# Reading a minibinder interface on acyl carrier protein

Acyl carrier protein is a small, acidic protein that carries growing acyl chains during fatty acid synthesis. The site considered here is a mostly helical surface, with a hydrophobic strip bordered by carboxylates.

Target sequence: MATTEEIRSDLAEIVNEVAGIDVADVQLDKSFVDDLDVDSLSMVEVVVAAEEKFGVSIPDEEVKNLKTVGDAVSFIEKASANA

Starting minibinder, 94 residues: SSADRQEVDRVNLEVARAAFKEAMRILKAAGIEIGADDEAGKEFGFRLFLEIIMRRLEAYPGLSEEKKRRLRGMLERLHRLAFKVLLQEYLAAQ

In silico complex, binder last:
């Protein structure tokens, strides 16, 4: 069972690999676009990598709702619990 | 490695932007406009976009056959979402 922090840490590694953002900067309260400067295509890569890493499906319509790191972690937590 | 993953990600982003631009140019030359509510047009545009990506990835210098195979295995999900994002931006700029 993955904790919130384990999910955040794994997601931070994905964000680092995709966009070059320091893993220490990828915190729950940060906005991907506004705080971390992750562009729209980099965000696509993050989403797809997260689906593979966590074994979850993120519907295309939900992607726009993942504005902060915390939004993404929360979605992954819920999706992982239902898988 | 981390360096290998970053190179693959960079290639994907660059290829996707170039392929989208090429796809839109081809559709415009053919007199095809994709409206926001045109599901058949979006699917056609996506299939053209995907074909261009496959061609460009096969020709991309410096990628091993293993990396190319991995990219092809992930291709549709990643590129379908990328196409949707790029098309949204394109239509908003019209």
């Amino acid at each position: 069972m993955a904790t919130t922090e384990e999910i955040r840490s794994d997601l931070a590694e994905i964000v680092n690999e995709v966009a070059g953002i320091d893993v220490a900067d990828v915190q729950l309260d940060k906005s991907f676009v506004d705080d971390l400067d992750v562009d729209s295509l980099s965000m696509v890569e993050v989403v797809v990598a997260a689906e593979e890493k966590f074994g979850v499906s993120i519907p295309d319509e939900e992607v726009k709702n993942l504005k902060t790191v915390g939004d993404a972690v929360s979605f992954i937590e819920k999706a992982s619990a239902n898988a | 490695s981390s360096a290998d993953r970053q190179e693959v990600d960079r290639v994907n982003l660059e290829v996707a932007r170039a392929a989208f631009k090429e796809a839109m140019r081809i559709l415009k030359a053919a007199g095809i406009e994709i409206g926001a509510d045109d599901e058949a047009g979006k699917e056609f545009g996506f299939r053209l976009f995907l074909e261009i990506i496959m061609r460009r990835l096969e020709a991309y210098p410096g990628l091993s056959e293993e990396k190319k195979r991995r990219l092809r295995g992930m291709l549709e999900r990643l590129h379908r979402l990328a196409f949707k994002v790029l098309l949204q931006e394109y239509l908003a700029a019209q």

On the target, the strip included Leu41, Val44, Val47 and Val48, and the border included Glu17, Glu45, Glu51 and Asp60. The starting binder set its helix 1 against the target's Glu17, Leu41 and Glu45, while its helix 4 lay along the strip and reached Glu51 and Asp60.

All structures were predicted, and the differences in binding were computed from them rather than measured. Each variant made one change to the incumbent, the best binder design up to that point, and was ranked against it.

## 1. Ala82Gly

Ala82Gly ranked lower than the incumbent. The alanine, in helix 4, had only grazed the target's Leu41 and Val44, yet the glycine variant could not be placed reliably on the target. Glycine makes a backbone more flexible, so the cost may have come from a less stable helix as well as the missing methyl group.

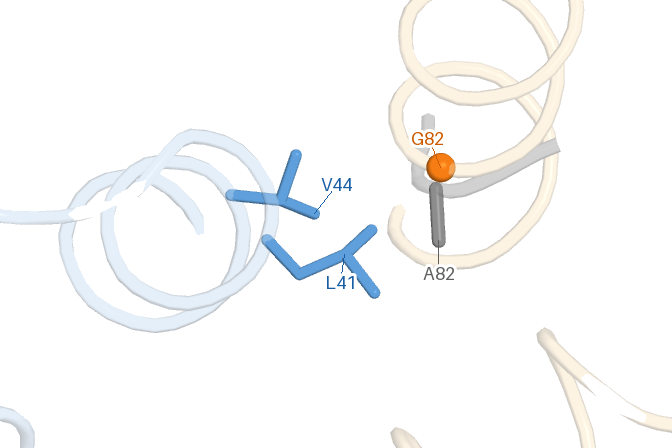
Ala82Gly, with the old side chain in gray, the new residue in orange and the target's Leu41 and Val44 in blue. Throughout, dashed lines are the polar contacts of just the one model drawn; the discussion ignores those that don't recur across predictions.

## 2. Arg5His

The predicted effect of Arg5His was neutral, and the incumbent stayed. In helix 1, arginine had formed a salt bridge with the target's Glu17, which histidine scarcely reached. That ion pair apparently contributed little, as is common for salt bridges exposed to water.

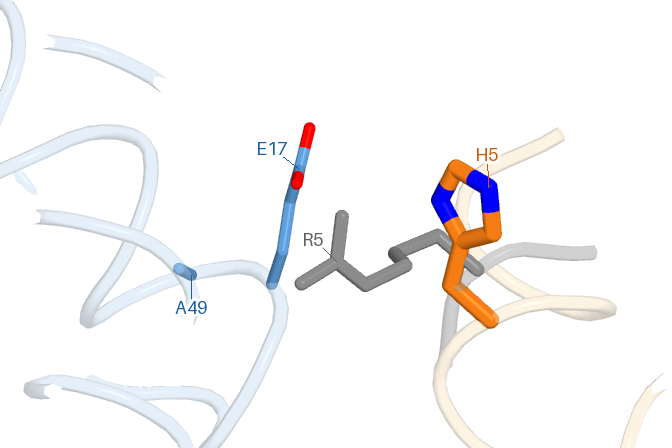
Arg5His beside the target's Glu17 and Ala49.

## 3. Leu81Phe

Leu81Phe had a strongly negative predicted effect. From helix 4, leucine had nestled among the target's Val44, Val47, Asp60 and Val63, whereas phenylalanine left the binding arrangement uncertain. Both are hydrophobic, so this particular design may have had trouble accommodating the larger, flatter ring.

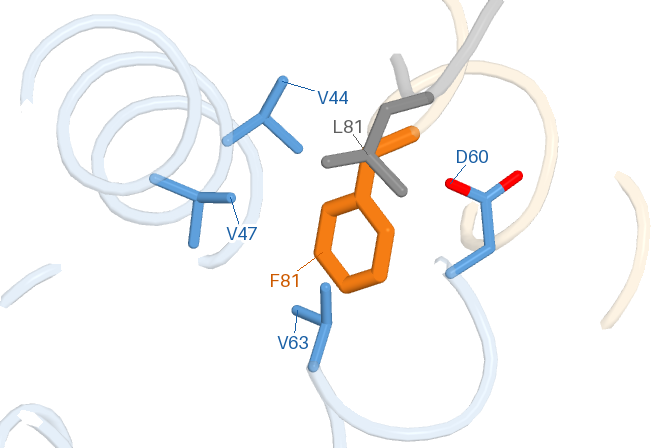
Leu81Phe laid onto the earlier design's pose, with the target's Val44, Val47, Asp60 and Val63.

## 4. Leu86Phe

With Leu86Phe, the design ranked far lower. This helix 4 leucine had rested against the target's Leu41, and no dependable complex emerged after the change. The aromatic ring was perhaps a poor shape for a spot where two leucines had met.

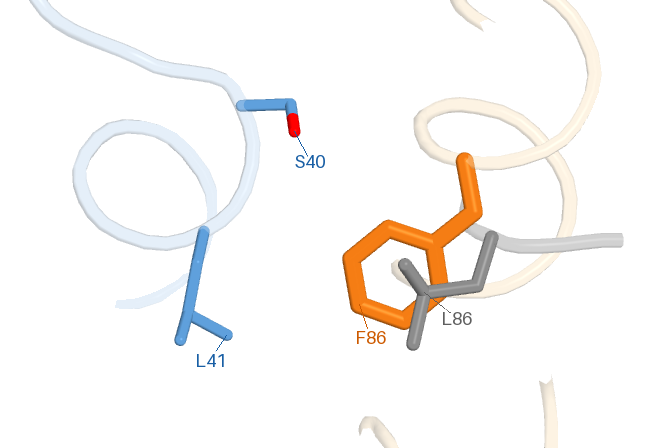
Leu86Phe near the target's Ser40 and Leu41.

## 5. Leu13Arg

Leu13Arg ranked far higher and became the incumbent. Leucine, in helix 1, had lain against the target's Leu41 and Glu45 without answering the latter's charge. Arginine kept that packing, formed a salt bridge with Glu45, and reached two more target residues, hydrogen bonding to Ser42 and the backbone of Val18.

Nearby, the binder's Asn12 and Arg17 gained hydrogen bonds to the target's Glu45 and Ser40, respectively. Arginine probably suited this boundary because its aliphatic stem could cover hydrophobic surface while its charged tip donated hydrogen bonds in several directions.

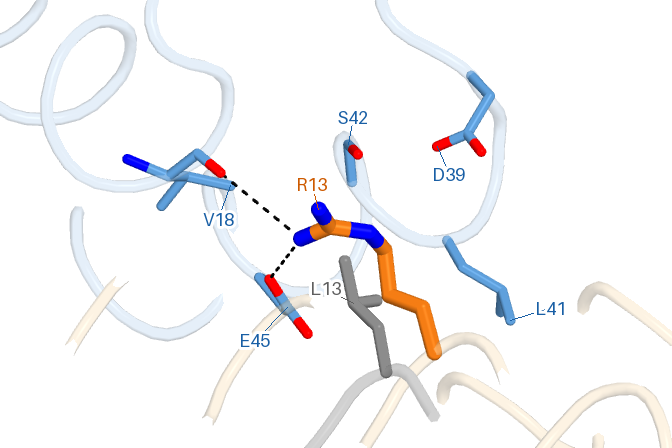
Leu13Arg among the target's Val18, Leu41, Ser42 and Glu45.

## 6. Leu75Ser

The predicted effect of Leu75Ser was strongly positive, and it was carried forward alongside Arg13. This binder loop position had brushed the target's Glu52 as leucine and only brushed its Val48 as serine. Such marginal contacts do not explain the gain, although a small polar residue may have suited the loop better.

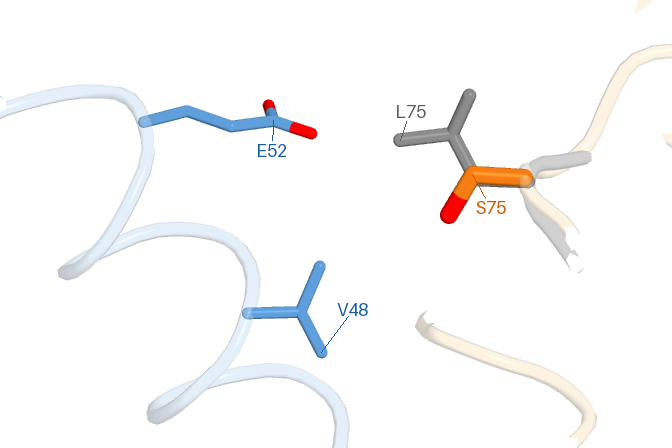
Leu75Ser with the target's Val48 and Glu52.

## 7. Leu86Phe

Repeated on the updated incumbent, Leu86Phe again ranked far lower. Leucine's contact with the target's Leu41 once more gave way to an unreliable model of the complex. The improvements elsewhere had evidently not made the ring acceptable here.

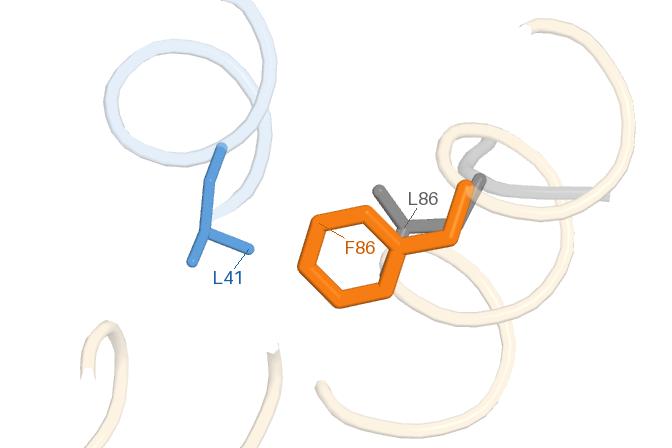
Leu86Phe next to the target's Leu41.

## 8. Arg13Tyr

Arg13Tyr had a large negative predicted effect. Tyrosine still lay against the target's Leu41 but gave up arginine's interactions with Val18, Ser42 and Glu45. The binder also lost a salt bridge from its Arg17 to the target's Asp39, and packing between its Leu78 and the target's Val48. A neutral ring apparently could not sustain the polar network.

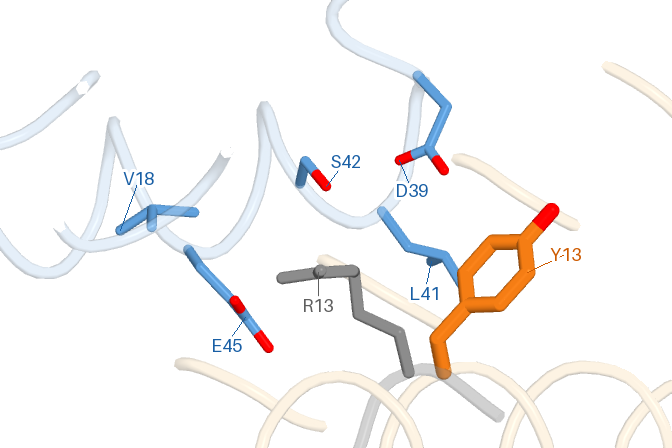
Arg13Tyr among the target's Val18, Asp39, Leu41, Ser42 and Glu45.

## 9. Lys84Asn

Lys84Asn ranked about level and was not kept. In helix 4, lysine had packed against the target's Asp60 and paired with its charge, while asparagine offered a hydrogen bond instead. That seemed an adequate substitute, even though the binder's Asn12 lost its hydrogen bond to the target's Glu45.

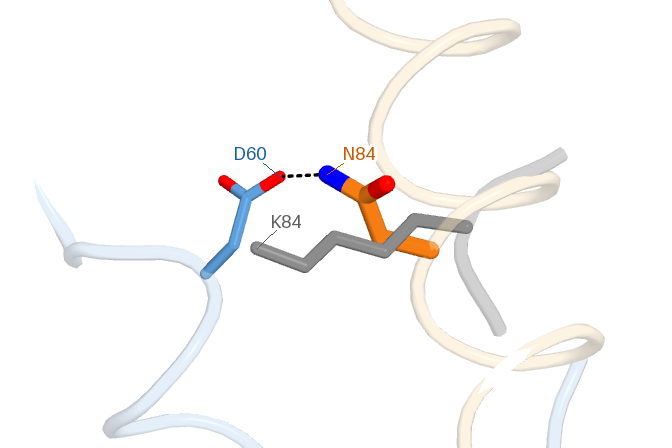
Lys84Asn opposite the target's Asp60.

## 10. Arg77Val

The Arg77Val variant ranked far lower. From helix 4, arginine had lain across the target's Val48, formed salt bridges with Glu51 and Asp60, and hydrogen bonded to the backbone of Ile58. Valine is too short and nonpolar to do all this, and the variant had no convincing bound position. The arginine likely anchored this part of the interface.

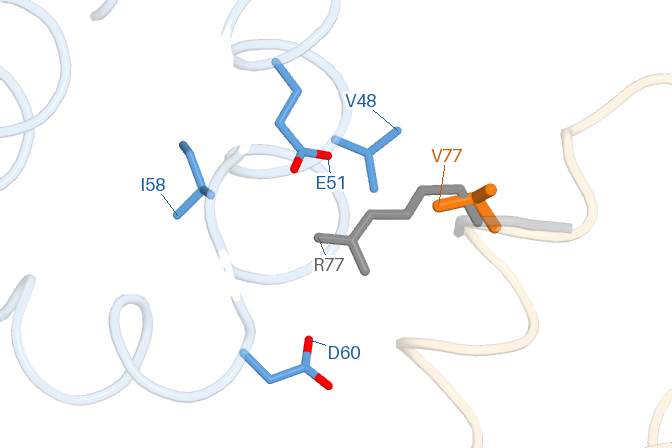
Arg77Val with the target's Val48, Glu51, Ile58 and Asp60.

## 11. Arg13Trp

For Arg13Trp, the predicted effect was strongly negative. Tryptophan covered the target's Leu41 and hydrogen bonded to Glu45, but the salt bridge and the bonds to Val18 and Ser42 disappeared. The binder's Asn12 and Arg17 lost polar contacts too. Together with leucine and tyrosine, this suggested that bulk could not replace arginine's charge and multiple donors.

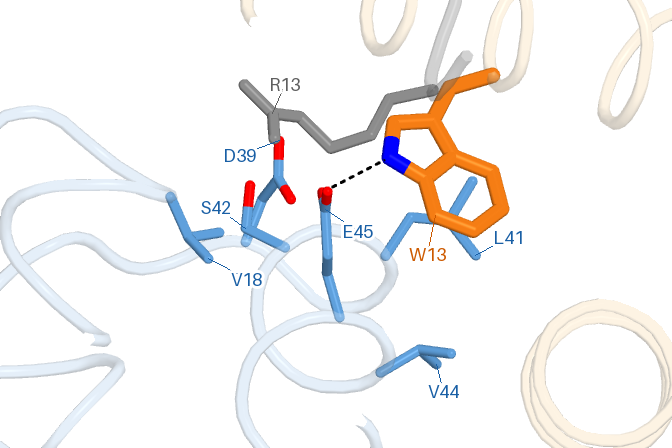
Arg13Trp among the target's Val18, Leu41, Ser42 and Glu45.

## 12. Leu81Asp

Leu81Asp ranked far lower than the incumbent. Leucine had fitted against the target's Val44, Val47, Asp60 and Val63, but aspartate yielded no trustworthy complex. A carboxylate here would probably pay twice, shedding water beside the valines and facing the like charge of Asp60.

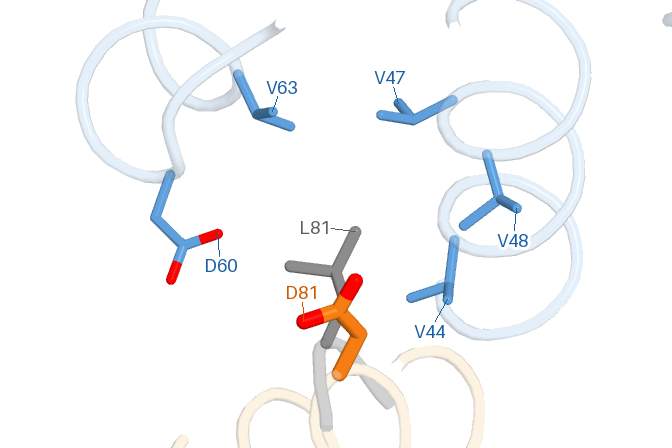
Leu81Asp near the target's Val44, Val47, Asp60 and Val63.

## 13. Asp9Tyr

Asp9Tyr had a positive predicted effect and joined Arg13 and Ser75 in the incumbent. In helix 1, aspartate had held a negative charge against the target's Glu45. Tyrosine removed that repulsion and spread across the target's Glu17, Val18 and Glu45, and either effect could have helped.

The binder's Ser2 gained a hydrogen bond to the target's Asn16, and its Gln6 gained a backbone hydrogen bond with Glu17 and packing against Gly20. In exchange, the binder's Arg17 and Leu81 lost contact with the target's Ser40 and Val63, respectively.

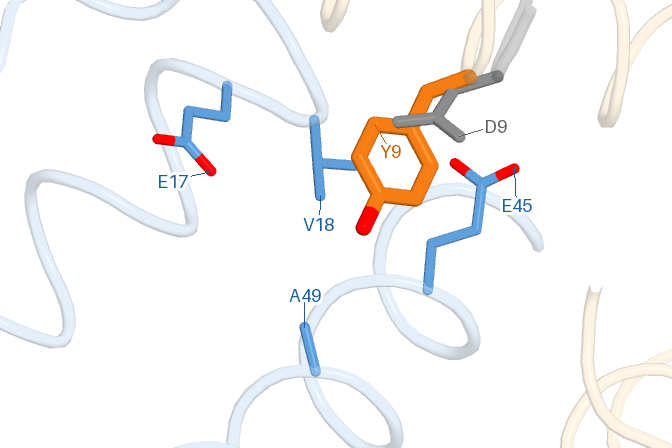
Asp9Tyr beside the target's Glu17, Val18 and Glu45.

## 14. Lys84Asn

On this incumbent, Lys84Asn again left the ranking essentially unchanged, so lysine stayed. A hydrogen bond replaced the salt bridge to the target's Asp60. The binder's Leu81 regained the target's Val63, while its Ser2 and Gln6 lost their new hydrogen bonds. Positive charge seemed dispensable at position 84.

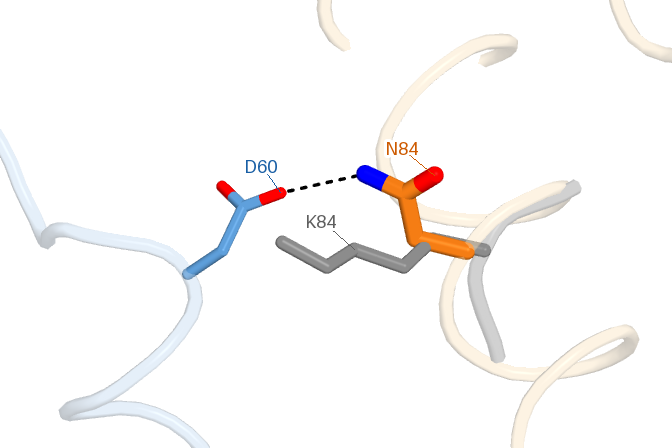
Lys84Asn with the target's Asp60.

## 15. Leu81Phe

Leu81Phe ranked about the same as the incumbent this time and was not adopted. Leucine now contacted only the target's Val44 and Asp60, and phenylalanine reached Val47 and Val63 as well. The intervening changes may have made room for the ring or steadied the complex enough to tolerate it. The contrast with variant 3 showed how much an outcome can depend on the surrounding design.

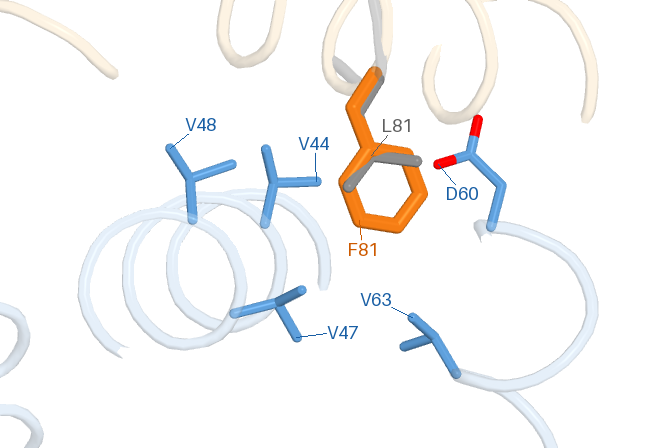
Leu81Phe among the target's Val44, Val47, Asp60 and Val63.

## 16. Arg17Trp

Arg17Trp had no clear predicted effect, and arginine was retained. This helix 1 residue had paired with the target's Asp39 and leaned on Leu41, whereas tryptophan merely skimmed Leu41. Those contacts appeared to matter much less than those of the binder's Arg13 and Arg77.

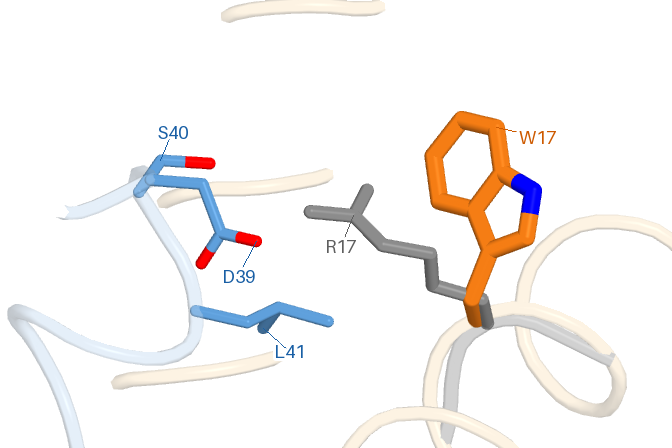
Arg17Trp near the target's Asp39, Ser40 and Leu41.

## 17. Tyr9Trp

Tyr9Trp roughly tied with the incumbent, which kept its tyrosine. Tryptophan covered the same target residues, Glu17, Val18 and Glu45, and added a hydrogen bond to Glu17. The binder's Leu78 gained packing against the target's Val44 and Glu45, while its Ser2 and Gln6 lost contacts. Either neutral aromatic side chain seemed to serve.

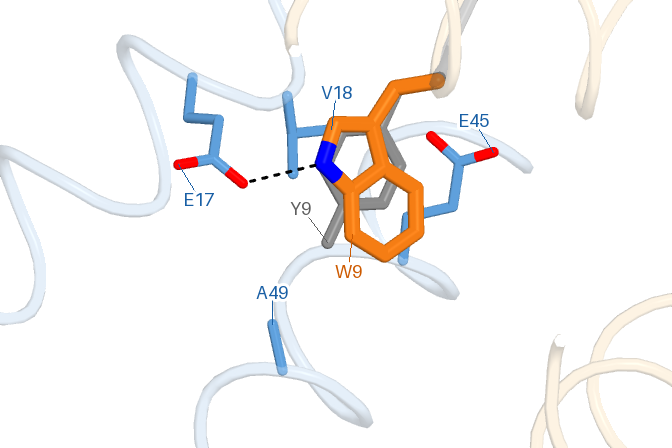
Tyr9Trp beside the target's Glu17, Val18 and Glu45.

## 18. Arg5Glu

The predicted effect of Arg5Glu was negligible, and the change was set aside. By now the binder's arginine rested against the target's Glu17 without a salt bridge. Glutamate kept that contact despite bringing like charges together, perhaps because water screened them.

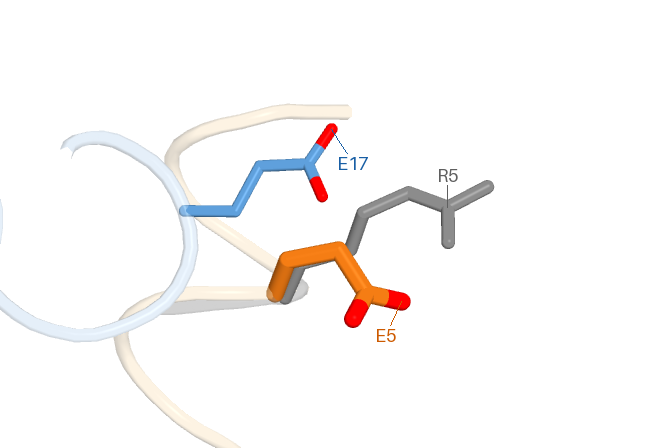
Arg5Glu opposite the target's Glu17.

## 19. Arg5Lys

Arg5Lys also ranked level, leaving the incumbent in place. Lysine preserved the packing against the target's Glu17 and added a salt bridge. With histidine, glutamate and lysine all comparable to arginine, charge at this position appeared to count for little.

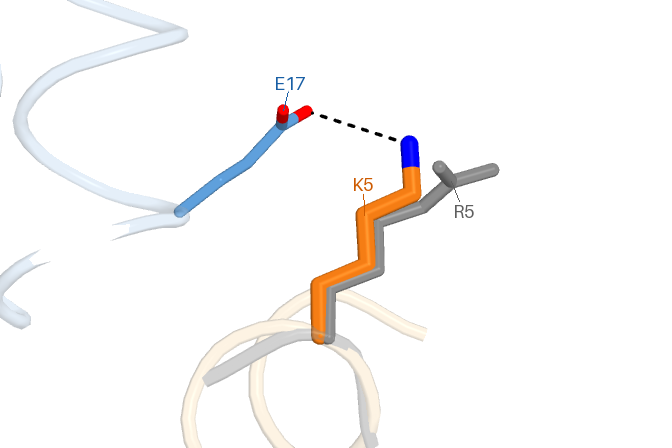
Arg5Lys next to the target's Glu17.

## The final design

The best design overall was variant 13, which combined Leu13Arg, Leu75Ser and Asp9Tyr. It ranked far higher than the start, and its interface was predicted with confidence.

Final sequence: SSADRQEVYRVNREVARAAFKEAMRILKAAGIEIGADDEAGKEFGFRLFLEIIMRRLEAYPGLSEEKKRRLRGMSERLHRLAFKVLLQEYLAAQ

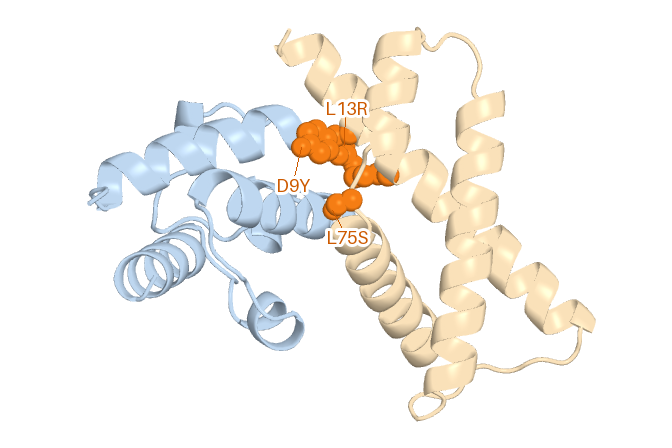
The final complex, with the target in pale blue, the binder in pale orange and the side chains that differ from the start as orange spheres.

## What this target wants from a binder

The predictions favored hydrophobic packing along the target's strip, with arginines where it met the acidic border. The binder's Arg13 and Arg77 stood out, each combining packing, charge pairing and a hydrogen bond to the target's backbone. Leucine suited binder positions 81 and 86, facing the target's Val44 and Leu41. A neutral aromatic residue was favored at position 9, alanine over glycine at 82, and serine over leucine at 75, though contacts did not explain that last preference.

The predictions argued against leucine or aromatic rings at binder position 13, valine at 77, aspartate at 9 or 81, and phenylalanine at 86. Phenylalanine at 81 was at best tolerated. Positions 5, 17 and 84 accepted the changes tried, suggesting that positive charge helps most on this acidic target where one side chain can engage several neighboring polar groups.